The binder covers a mostly helical surface on the HTH crp-type domain of the Escherichia coli fumarate and nitrate reduction regulatory protein. Aromatic and aliphatic side chains form a hydrophobic patch there, alongside several arginines and a short stretch of strand and loop.

Target sequence: KNAEERLAAFIYNLSRRFAQRGFSPREFRLTMTRGDIGNYLGLTVETISRLLGRFQKSGMLAVKGKYITIENND

Starting minibinder, 94 residues: SPLNELNELFQKIIDALEEGDEEKAEKYAKKLAEVIKKNPEIDEQHVELGIFGAGQRIKERFPDDPKEYAERLAKVLSKFLDLDESDIYEILSQ

Predicted complex (target, then binder):
């Protein structure tokens, strides 16, 4: 599993968990830093930022501060 | 930091499972739950990130039998964490 796949899978897992608790699966707030995410996923903050930018350009999601909005399909 | 301690404890649990030492695995899982309880800044997202990361580590470390280790880790963690075994296994398996 490459870096892009690991990050996408993590975000999708968060979305699924929010839905299971009755919250929005499409808009949620991260409580952790990109450094925290990087430590667990084996990714640098730079790589995470670059991948999030790529996801935004493709229309997959929007990032505003710590807020993530899943823009399209599944 | 508390998040680094969680990371280290996940690793120690996996090490204990590889050694076949279930009592040691449970000892570290209990300590992991205590760290979570004592540190309110460790919320559900942090815990799930740790579980997700442990799952990625299992796949890298045990490419021939990652499912077995994920099942064993989910069972041990479910004894002490406020998450069902099936939910933990699903996160580990991503």
């Amino acid at each position: 599993k490459n870096a892009e796949e690991r990050l996408a899978a993590f975000i999708y897992n968060l979305s699924r968990r929010f839905a299971q608790r009755g919250f929005s699966p499409r808009e949620f707030r991260l409580t952790m830093t990109r450094g925290d995410i990087g430590n667990y996923l084996g990714l640098t903050v730079e790589t995470i930022s670059r991948l999030l930018g790529r996801f935004q350009k493709s229309g997959m999601l929007a990032v505003k501060g710590k807020y993530i909005t899943i823009e399209n399909n599944d | 930091s508390p998040l680094n301690e969680l990371n280290e404890l996940f690793q120690k649990i996996i090490d204990a499972l590889e050694e076949g030492d279930e009592e040691k695995a449970e000892k570290y899982a209990k300590k992991l739950a205590e760290v979570i309880k004592k540190n309110p800044e460790i919320d559900e997202q942090h815990v799930e990130l740790g579980i997700f990361g442990a799952g990625q580590r299992i796949k890298e470390r045990f490419p021939d039998d990652p499912k077995e280790y994920a099942e064993r880790l989910a069972k041990v963690l479910s004894k002490f964490l406020d998450l069902d075994e099936s939910d933990i296994y699903e996160i580990l398996s991503q």

All structures and effects described here are computed predictions, not measurements. In the starting design, binder helix 3 lays Leu49 and Phe52 against target Phe10 and its neighbours, helix 1 meets target Tyr40, and helix 5 reaches target Arg16 and Arg17. Each candidate is made from, and compared with, the best design so far, called the parent.

## Candidate 1: G50F

G50F on the binder leaves predicted binding flat against the parent. Binder Gly50, in helix 3, only grazes target Tyr40, whereas phenylalanine rests against it. Elsewhere, binder Ile91 loses contact with target Asn13. The added packing brings no net benefit, and the mutation is not kept.

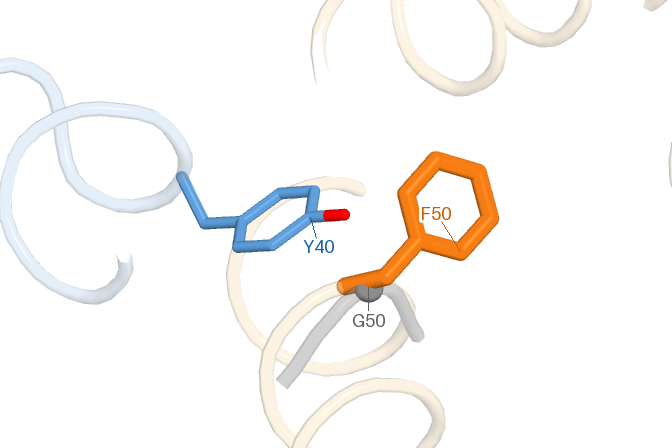
G50F beside target Tyr40, with the old side chain in gray, the new one in orange and the target residue in blue. Here and below, any dashes link polar atoms that lie close in one sampled model; the discussion ignores those that don't recur across predictions.

## Candidate 2: L3Y+D43L+K59Q

L3Y+D43L+K59Q is predicted to make the binder less potent at binding the target. In the parent, Leu3 contacts target Asp36 and Tyr40, Asp43 hydrogen-bonds to target Thr31, and Lys59 sits near the like charge of target Lys1. The variant cannot be placed reliably on the target, and no single mutation can be blamed. All three are dropped.

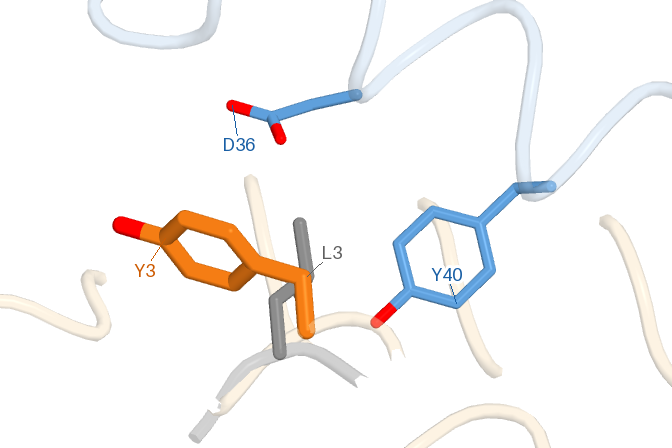
L3Y with target Asp36 and Tyr40.

## Candidate 3: E48F

The E48F variant's modelled binding outperforms the parent's. Binder Glu48, in helix 3, lies against target Arg17 and forms a salt bridge with it. Phenylalanine gives up the charge pair but still touches Arg17, and also reaches target Phe10, Asn13 and Leu14. Covering this partly hydrophobic surface is probably worth more than the salt bridge.

Helix 1 contacts shift too, with binder Leu6 replacing Leu3 in packing against target Tyr40 and binder Asn7 hydrogen-bonding to target Asn39. E48F is carried forward.

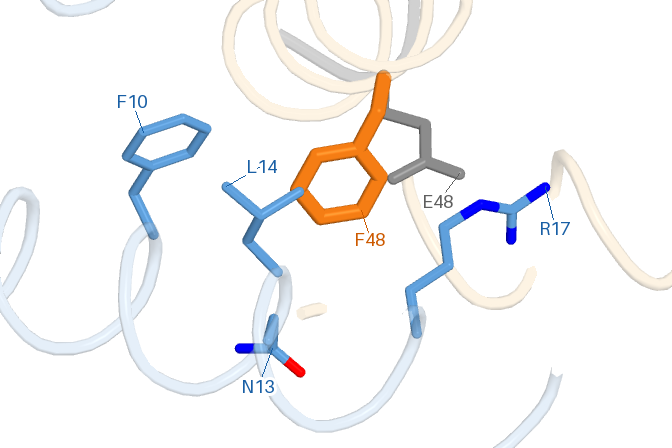
E48F with target Phe10, Asn13, Leu14 and Arg17.

## Candidate 4: N4K

Variant N4K gives predicted affinity on a par with the parent. Binder Asn4, in helix 1, hydrogen-bonds to target Asn39, while lysine finds no lasting partner. Binder Leu3, Leu6 and Asn7 also shed contacts, which suggests that these helix 1 interactions count for little. The parent stays.

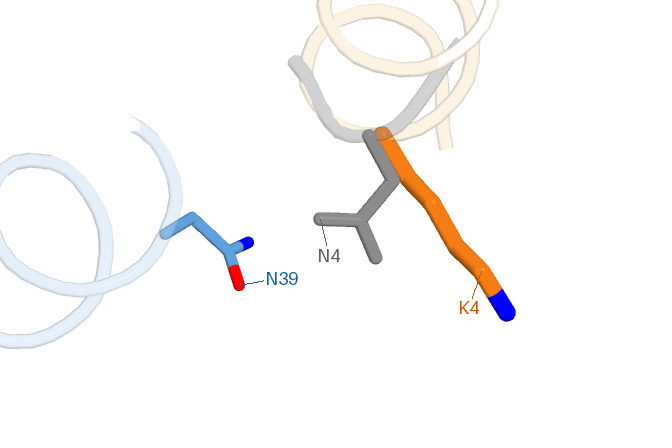
N4K beside target Asn39.

## Candidate 5: E90D

For the E90D variant, computed affinity stays level. Binder Glu90, in helix 5, forms a salt bridge with target Arg16 that the shorter aspartate does not maintain, and binder Leu6 leaves target Tyr40. The bridge may add little because water competes for both charges. The mutation is not kept.

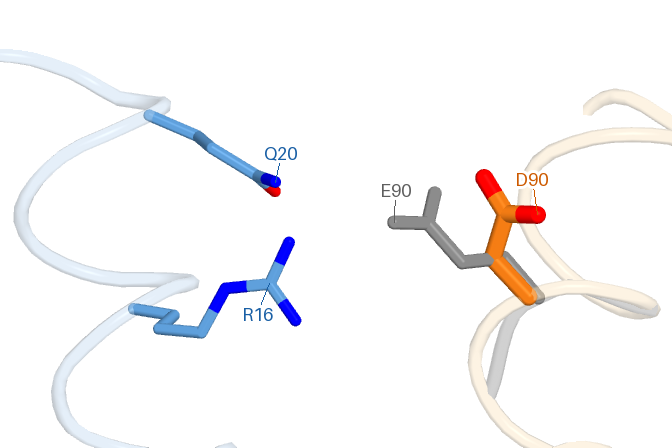
E90D with target Arg16 and Gln20.

## Candidate 6: L49W

L49W on the binder sends predicted binding sharply down. Binder Leu49, in helix 3, nestles among target Phe10, Met32, Ile37, Tyr40 and Leu41. With tryptophan, no dependable binding arrangement emerges. The indole is hydrophobic but probably too large for this recess, and the parent is retained.

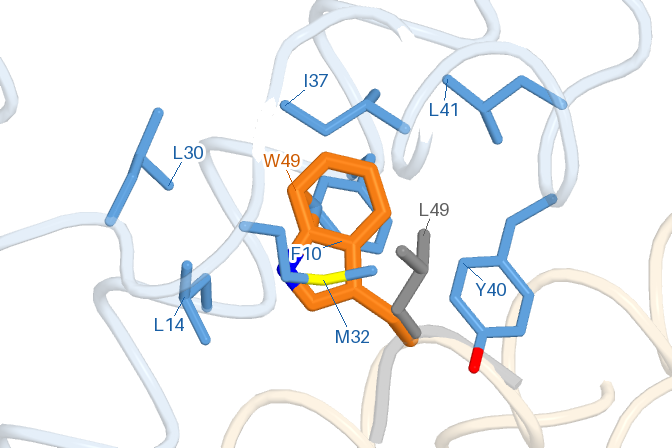
L49W among target Phe10, Leu14, Leu30, Met32, Ile37, Tyr40 and Leu41.

## Candidate 7: F52R

F52R is expected to render the binder far less potent at binding than the parent. Binder Phe52, a helical turn beyond Leu49, covers target Ala9, Phe10 and Leu41. The variant's placement is uncertain, but putting a charged guanidinium against these nonpolar residues would plausibly be costly. Phe52 stays.

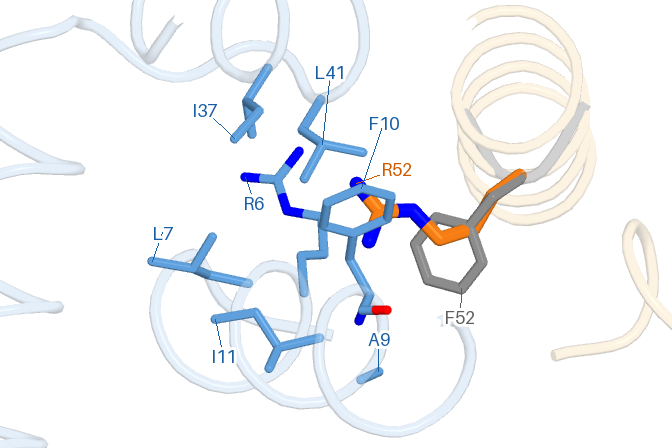
F52R laid onto the parent's pose, with target Arg6, Leu7, Ala9, Phe10, Ile11, Ile37 and Leu41.

## Candidate 8: D43G

The D43G variant's predicted binding parallels the parent's. Binder Asp43, in the loop before helix 3, touches and hydrogen-bonds to target Thr31. Glycine makes no persistent contact, and the bond from binder Asn7 to target Asn39 also goes. The aspartate appears dispensable, but with nothing gained the parent stands.

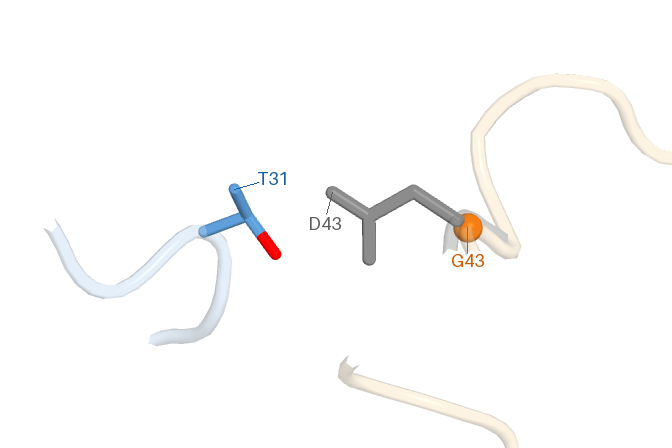
D43G beside target Thr31.

## Candidate 9: I91Q

Variant I91Q brings a loss of predicted affinity. Binder Ile91, in helix 5, only brushes target Arg17. Glutamine adds a hydrogen bond to target Asn13, and binder Gln45 and Glu60 gain polar contacts with target Thr31 and Arg6, respectively. However, binder Phe48 comes away from target Phe10 and Asn13, and that lost packing may outweigh the new bonds. The mutation is dropped.

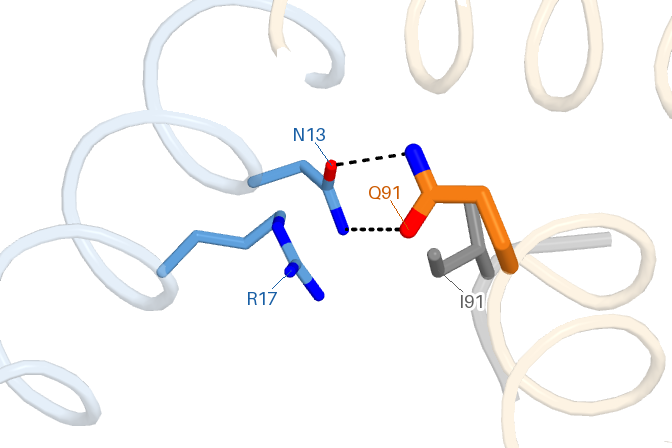
I91Q with target Asn13 and Arg17.

## Candidate 10: N4S

For the N4S variant, modelled affinity holds level with the parent. Serine trades the hydrogen bond from binder Asn4 to target Asn39 for a glancing touch, and binder Leu3 loses contact with target Asp36. As with N4K, the bond seems optional. The parent is unchanged.

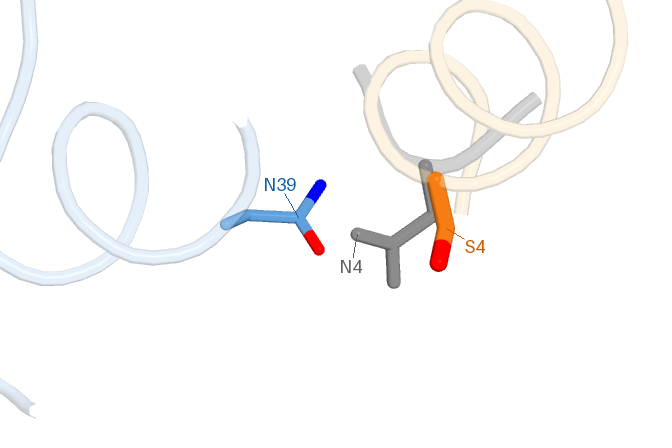
N4S beside target Asn39.

## Candidate 11: L49Q

With L49Q on the binder, predicted binding is far below the parent's. Glutamine is close to leucine in size, yet the variant has no trustworthy placement. A likely reason is that the hydrophobic recess around target Phe10, Met32 and Ile37 would strip water from the amide without replacing its hydrogen bonds. The mutation is discarded.

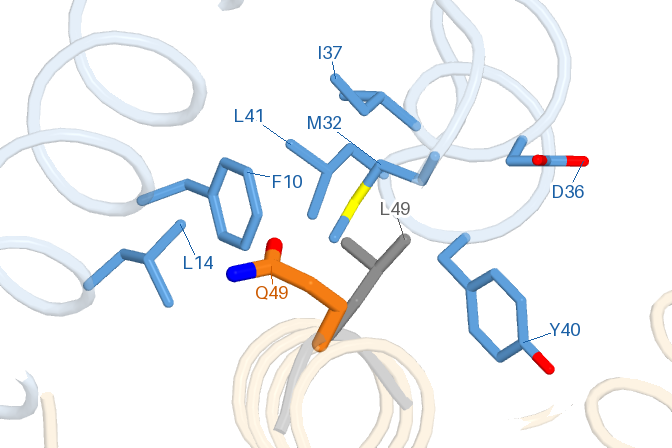
L49Q laid onto the parent's pose, with target Phe10, Leu14, Met32, Asp36, Ile37, Tyr40 and Leu41.

## Candidate 12: L6V+H46Q+F48Y

L6V+H46Q+F48Y is predicted to leave the binder about as potent at binding as the parent. Binder Val6 still meets target Tyr40. Binder His46 lies against target Thr31 and Met32, and glutamine keeps the Met32 contact while hydrogen-bonding to the Thr31 backbone. Binder Tyr48 covers the same residues as phenylalanine, though binder Asn7 and Gln45 lose contacts with target Asn39 and Met32, respectively. Either ring seems acceptable at position 48, at least in this combination. None of the three is kept.

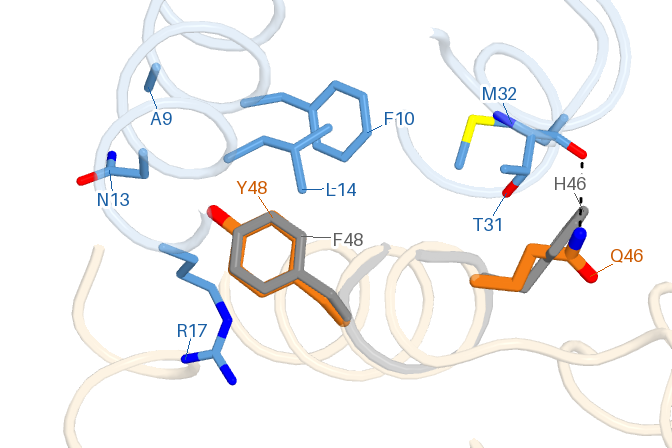
F48Y and H46Q with target Ala9, Phe10, Asn13, Leu14, Arg17, Thr31 and Met32.

## Candidate 13: D87Q

The D87Q variant's computed binding roughly matches the parent's. Binder Asp87, in helix 5, pairs with target Arg17 in the starting design but has no stable target contact in this parent, and neither does glutamine. Binder Leu6 slips off target Tyr40 without evident cost. Asp87 stays.

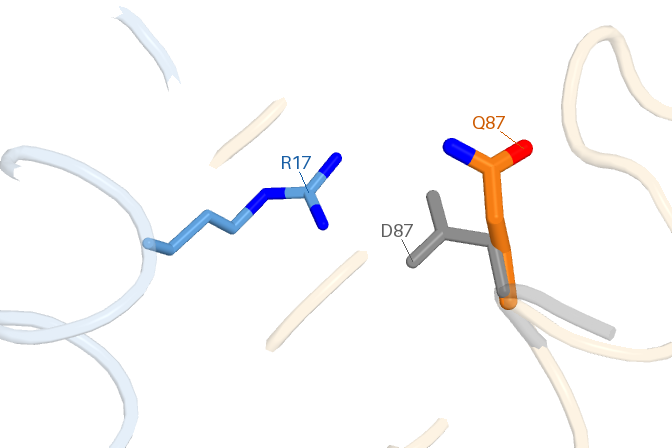
D87Q beside target Arg17.

## Candidate 14: Q45R

Variant Q45R shows a predicted affinity loss. Binder Gln45, early in helix 3, fits against target Leu14, Phe18, Leu30, Thr31 and Met32 and hydrogen-bonds to the backbone of target Arg29 and Thr31. Arginine keeps the Arg29 bond but loses the Thr31 bond and the packing with Leu30 and Met32. Elsewhere, binder Glu44 gains target Phe18 and binder Leu6 loses target Tyr40.

An amide, which can both donate and accept hydrogen bonds, probably suits this backbone better than a long, charged donor. The parent is retained.

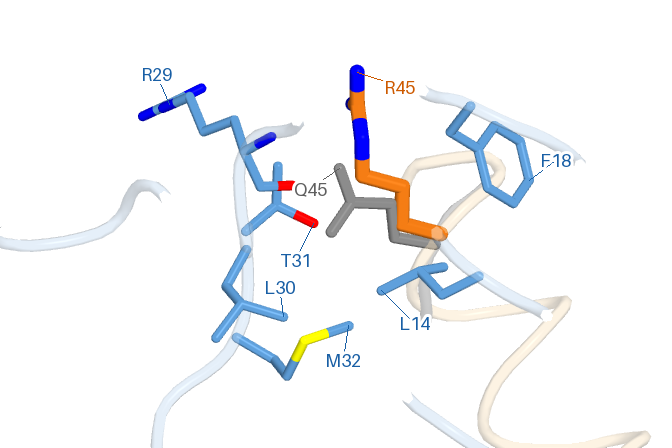
Q45R with target Leu14, Phe18, Arg29, Leu30, Thr31 and Met32.

## Candidate 15: L3A+L49A+E60D

For the L3A+L49A+E60D variant, predicted affinity rises greatly. Binder Ala3 lacks the backbone hydrogen bond that Leu3 makes to target Tyr40, but sits against target Asp36, Asn39 and Tyr40. Binder Ala49 keeps target Phe10, Met32 and Tyr40 while giving up Ile37 and Leu41. In helix 3, binder Asp60 forms a salt bridge with target Arg6, where Glu60 has no regular partner.

Neighbouring binder residues adjust as well. His46 leaves target Thr31, meets Asp36 and hydrogen-bonds to Tyr40, while Gln45 gains a bond to target Thr31 and loses Met32. Smaller side chains may let the helices settle more snugly, but the gain cannot be assigned to any one mutation. All three are carried forward.

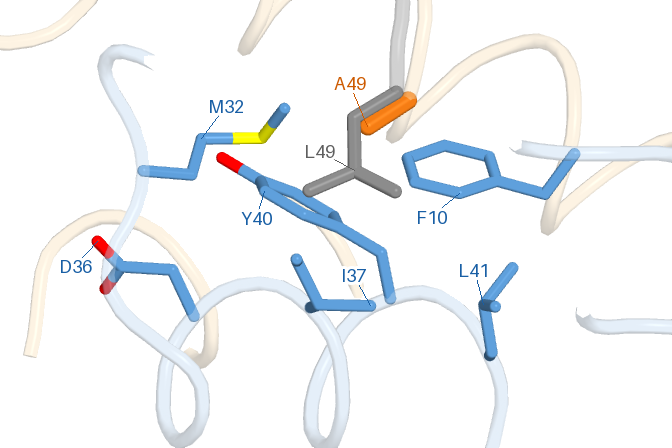
L49A with target Phe10, Met32, Asp36, Ile37, Tyr40 and Leu41.

## Candidate 16: F52I

F52I on the binder takes modelled binding steeply down from the new parent. Isoleucine keeps target Phe10 and picks up Asn13, but misses Ala9 and Leu41, which binder Phe52 covers. Binder Gln56 gains a bond to the backbone of target Arg6, while helix 1 loses contacts with target Asn39 and Tyr40. Taken with F52R, this suggests that the site needs the ring's flat shape and reach as well as its hydrophobicity. Phe52 stays.

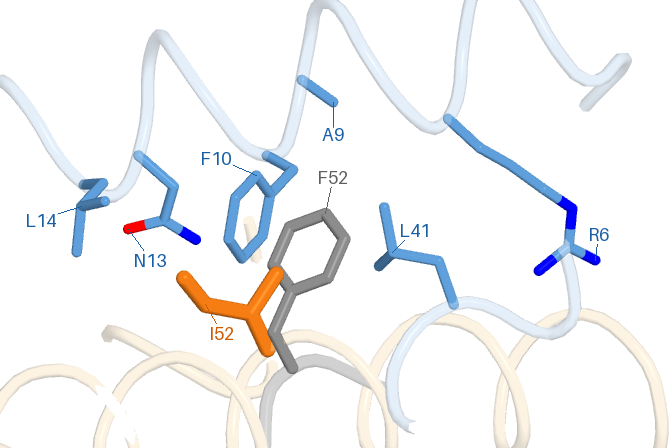
F52I with target Arg6, Ala9, Phe10, Asn13, Leu14 and Leu41.

## Candidate 17: Q45Y+H46F+D60W

Q45Y+H46F+D60W is expected to make the binder much less potent at binding. In the parent, Gln45 hydrogen-bonds to target Arg29 and Thr31, His46 bonds to target Tyr40, and Asp60 pairs with target Arg6. With bulky aromatics at all three positions, no convincing complex is modelled. Lost polar bonds and crowding are both plausible causes, and the individual effects cannot be separated. The set is dropped.

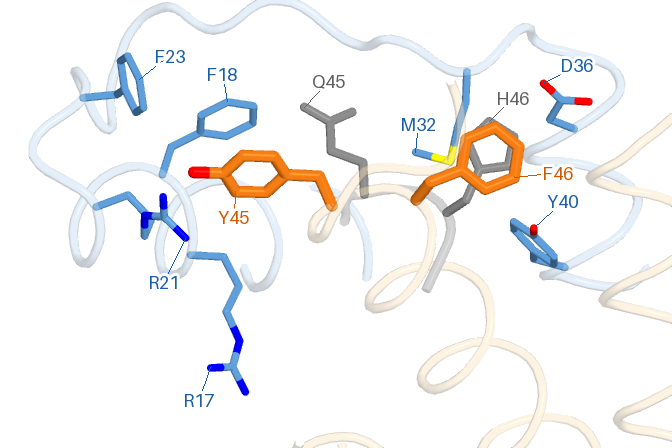
Q45Y and H46F with target Arg17, Phe18, Arg21, Phe23, Met32, Asp36 and Tyr40.

## Candidate 18: N7M

The N7M variant's predicted binding is comparable to the parent's. Binder Asn7, in helix 1, touches target Tyr40 and hydrogen-bonds to the backbone of target Asn39, and methionine keeps only the Tyr40 contact. Binder Gln45 also loses target Leu14, and binder Asp87 loses the salt bridge to target Arg17 that it has in this parent. The contacts do not explain why these losses go unpenalized. The mutation is not kept.

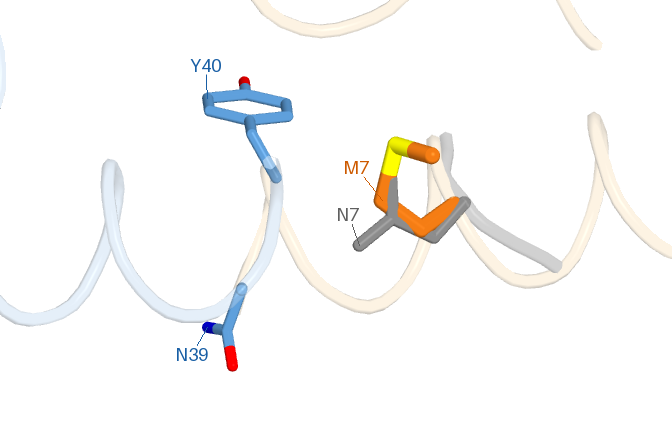
N7M with target Asn39 and Tyr40.

## What the predictions favor

The best design overall is candidate 15, which carries L3A+E48F+L49A+E60D and is predicted to bind far better than the starting design, with a confidently modelled interface.

Final sequence: SPANELNELFQKIIDALEEGDEEKAEKYAKKLAEVIKKNPEIDEQHVFAGIFGAGQRIKDRFPDDPKEYAERLAKVLSKFLDLDESDIYEILSQ

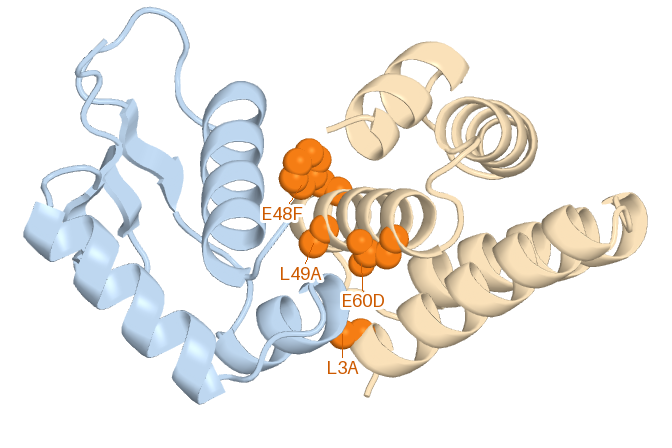
The whole final complex, with the target in pale blue, the binder in pale orange and the side chains that differ from the start as orange spheres.

The predictions favor an interface carried by binder helix 3. Position 48 does well with an aromatic ring spanning target Phe10, Asn13, Leu14 and Arg17, even at the price of a salt bridge. Position 52 prefers phenylalanine over target Ala9, Phe10 and Leu41, and position 45 prefers glutamine against the backbone of target Arg29 and Thr31. Position 49 suits a nonpolar side chain of modest size, with alanine there doing best in combination with binder Ala3 and Asp60.

Binder positions 4, 7, 43, 50, 87 and 90 tolerate the substitutions tried, so their individual contacts appear less important. The changes to avoid are tryptophan or glutamine at 49, arginine or isoleucine at 52, arginine at 45, and bulky aromatics placed together at 45, 46 and 60. The predictions also disfavor new polar bonds that come at the expense of the central aromatic packing, as appears to happen with glutamine at binder position 91.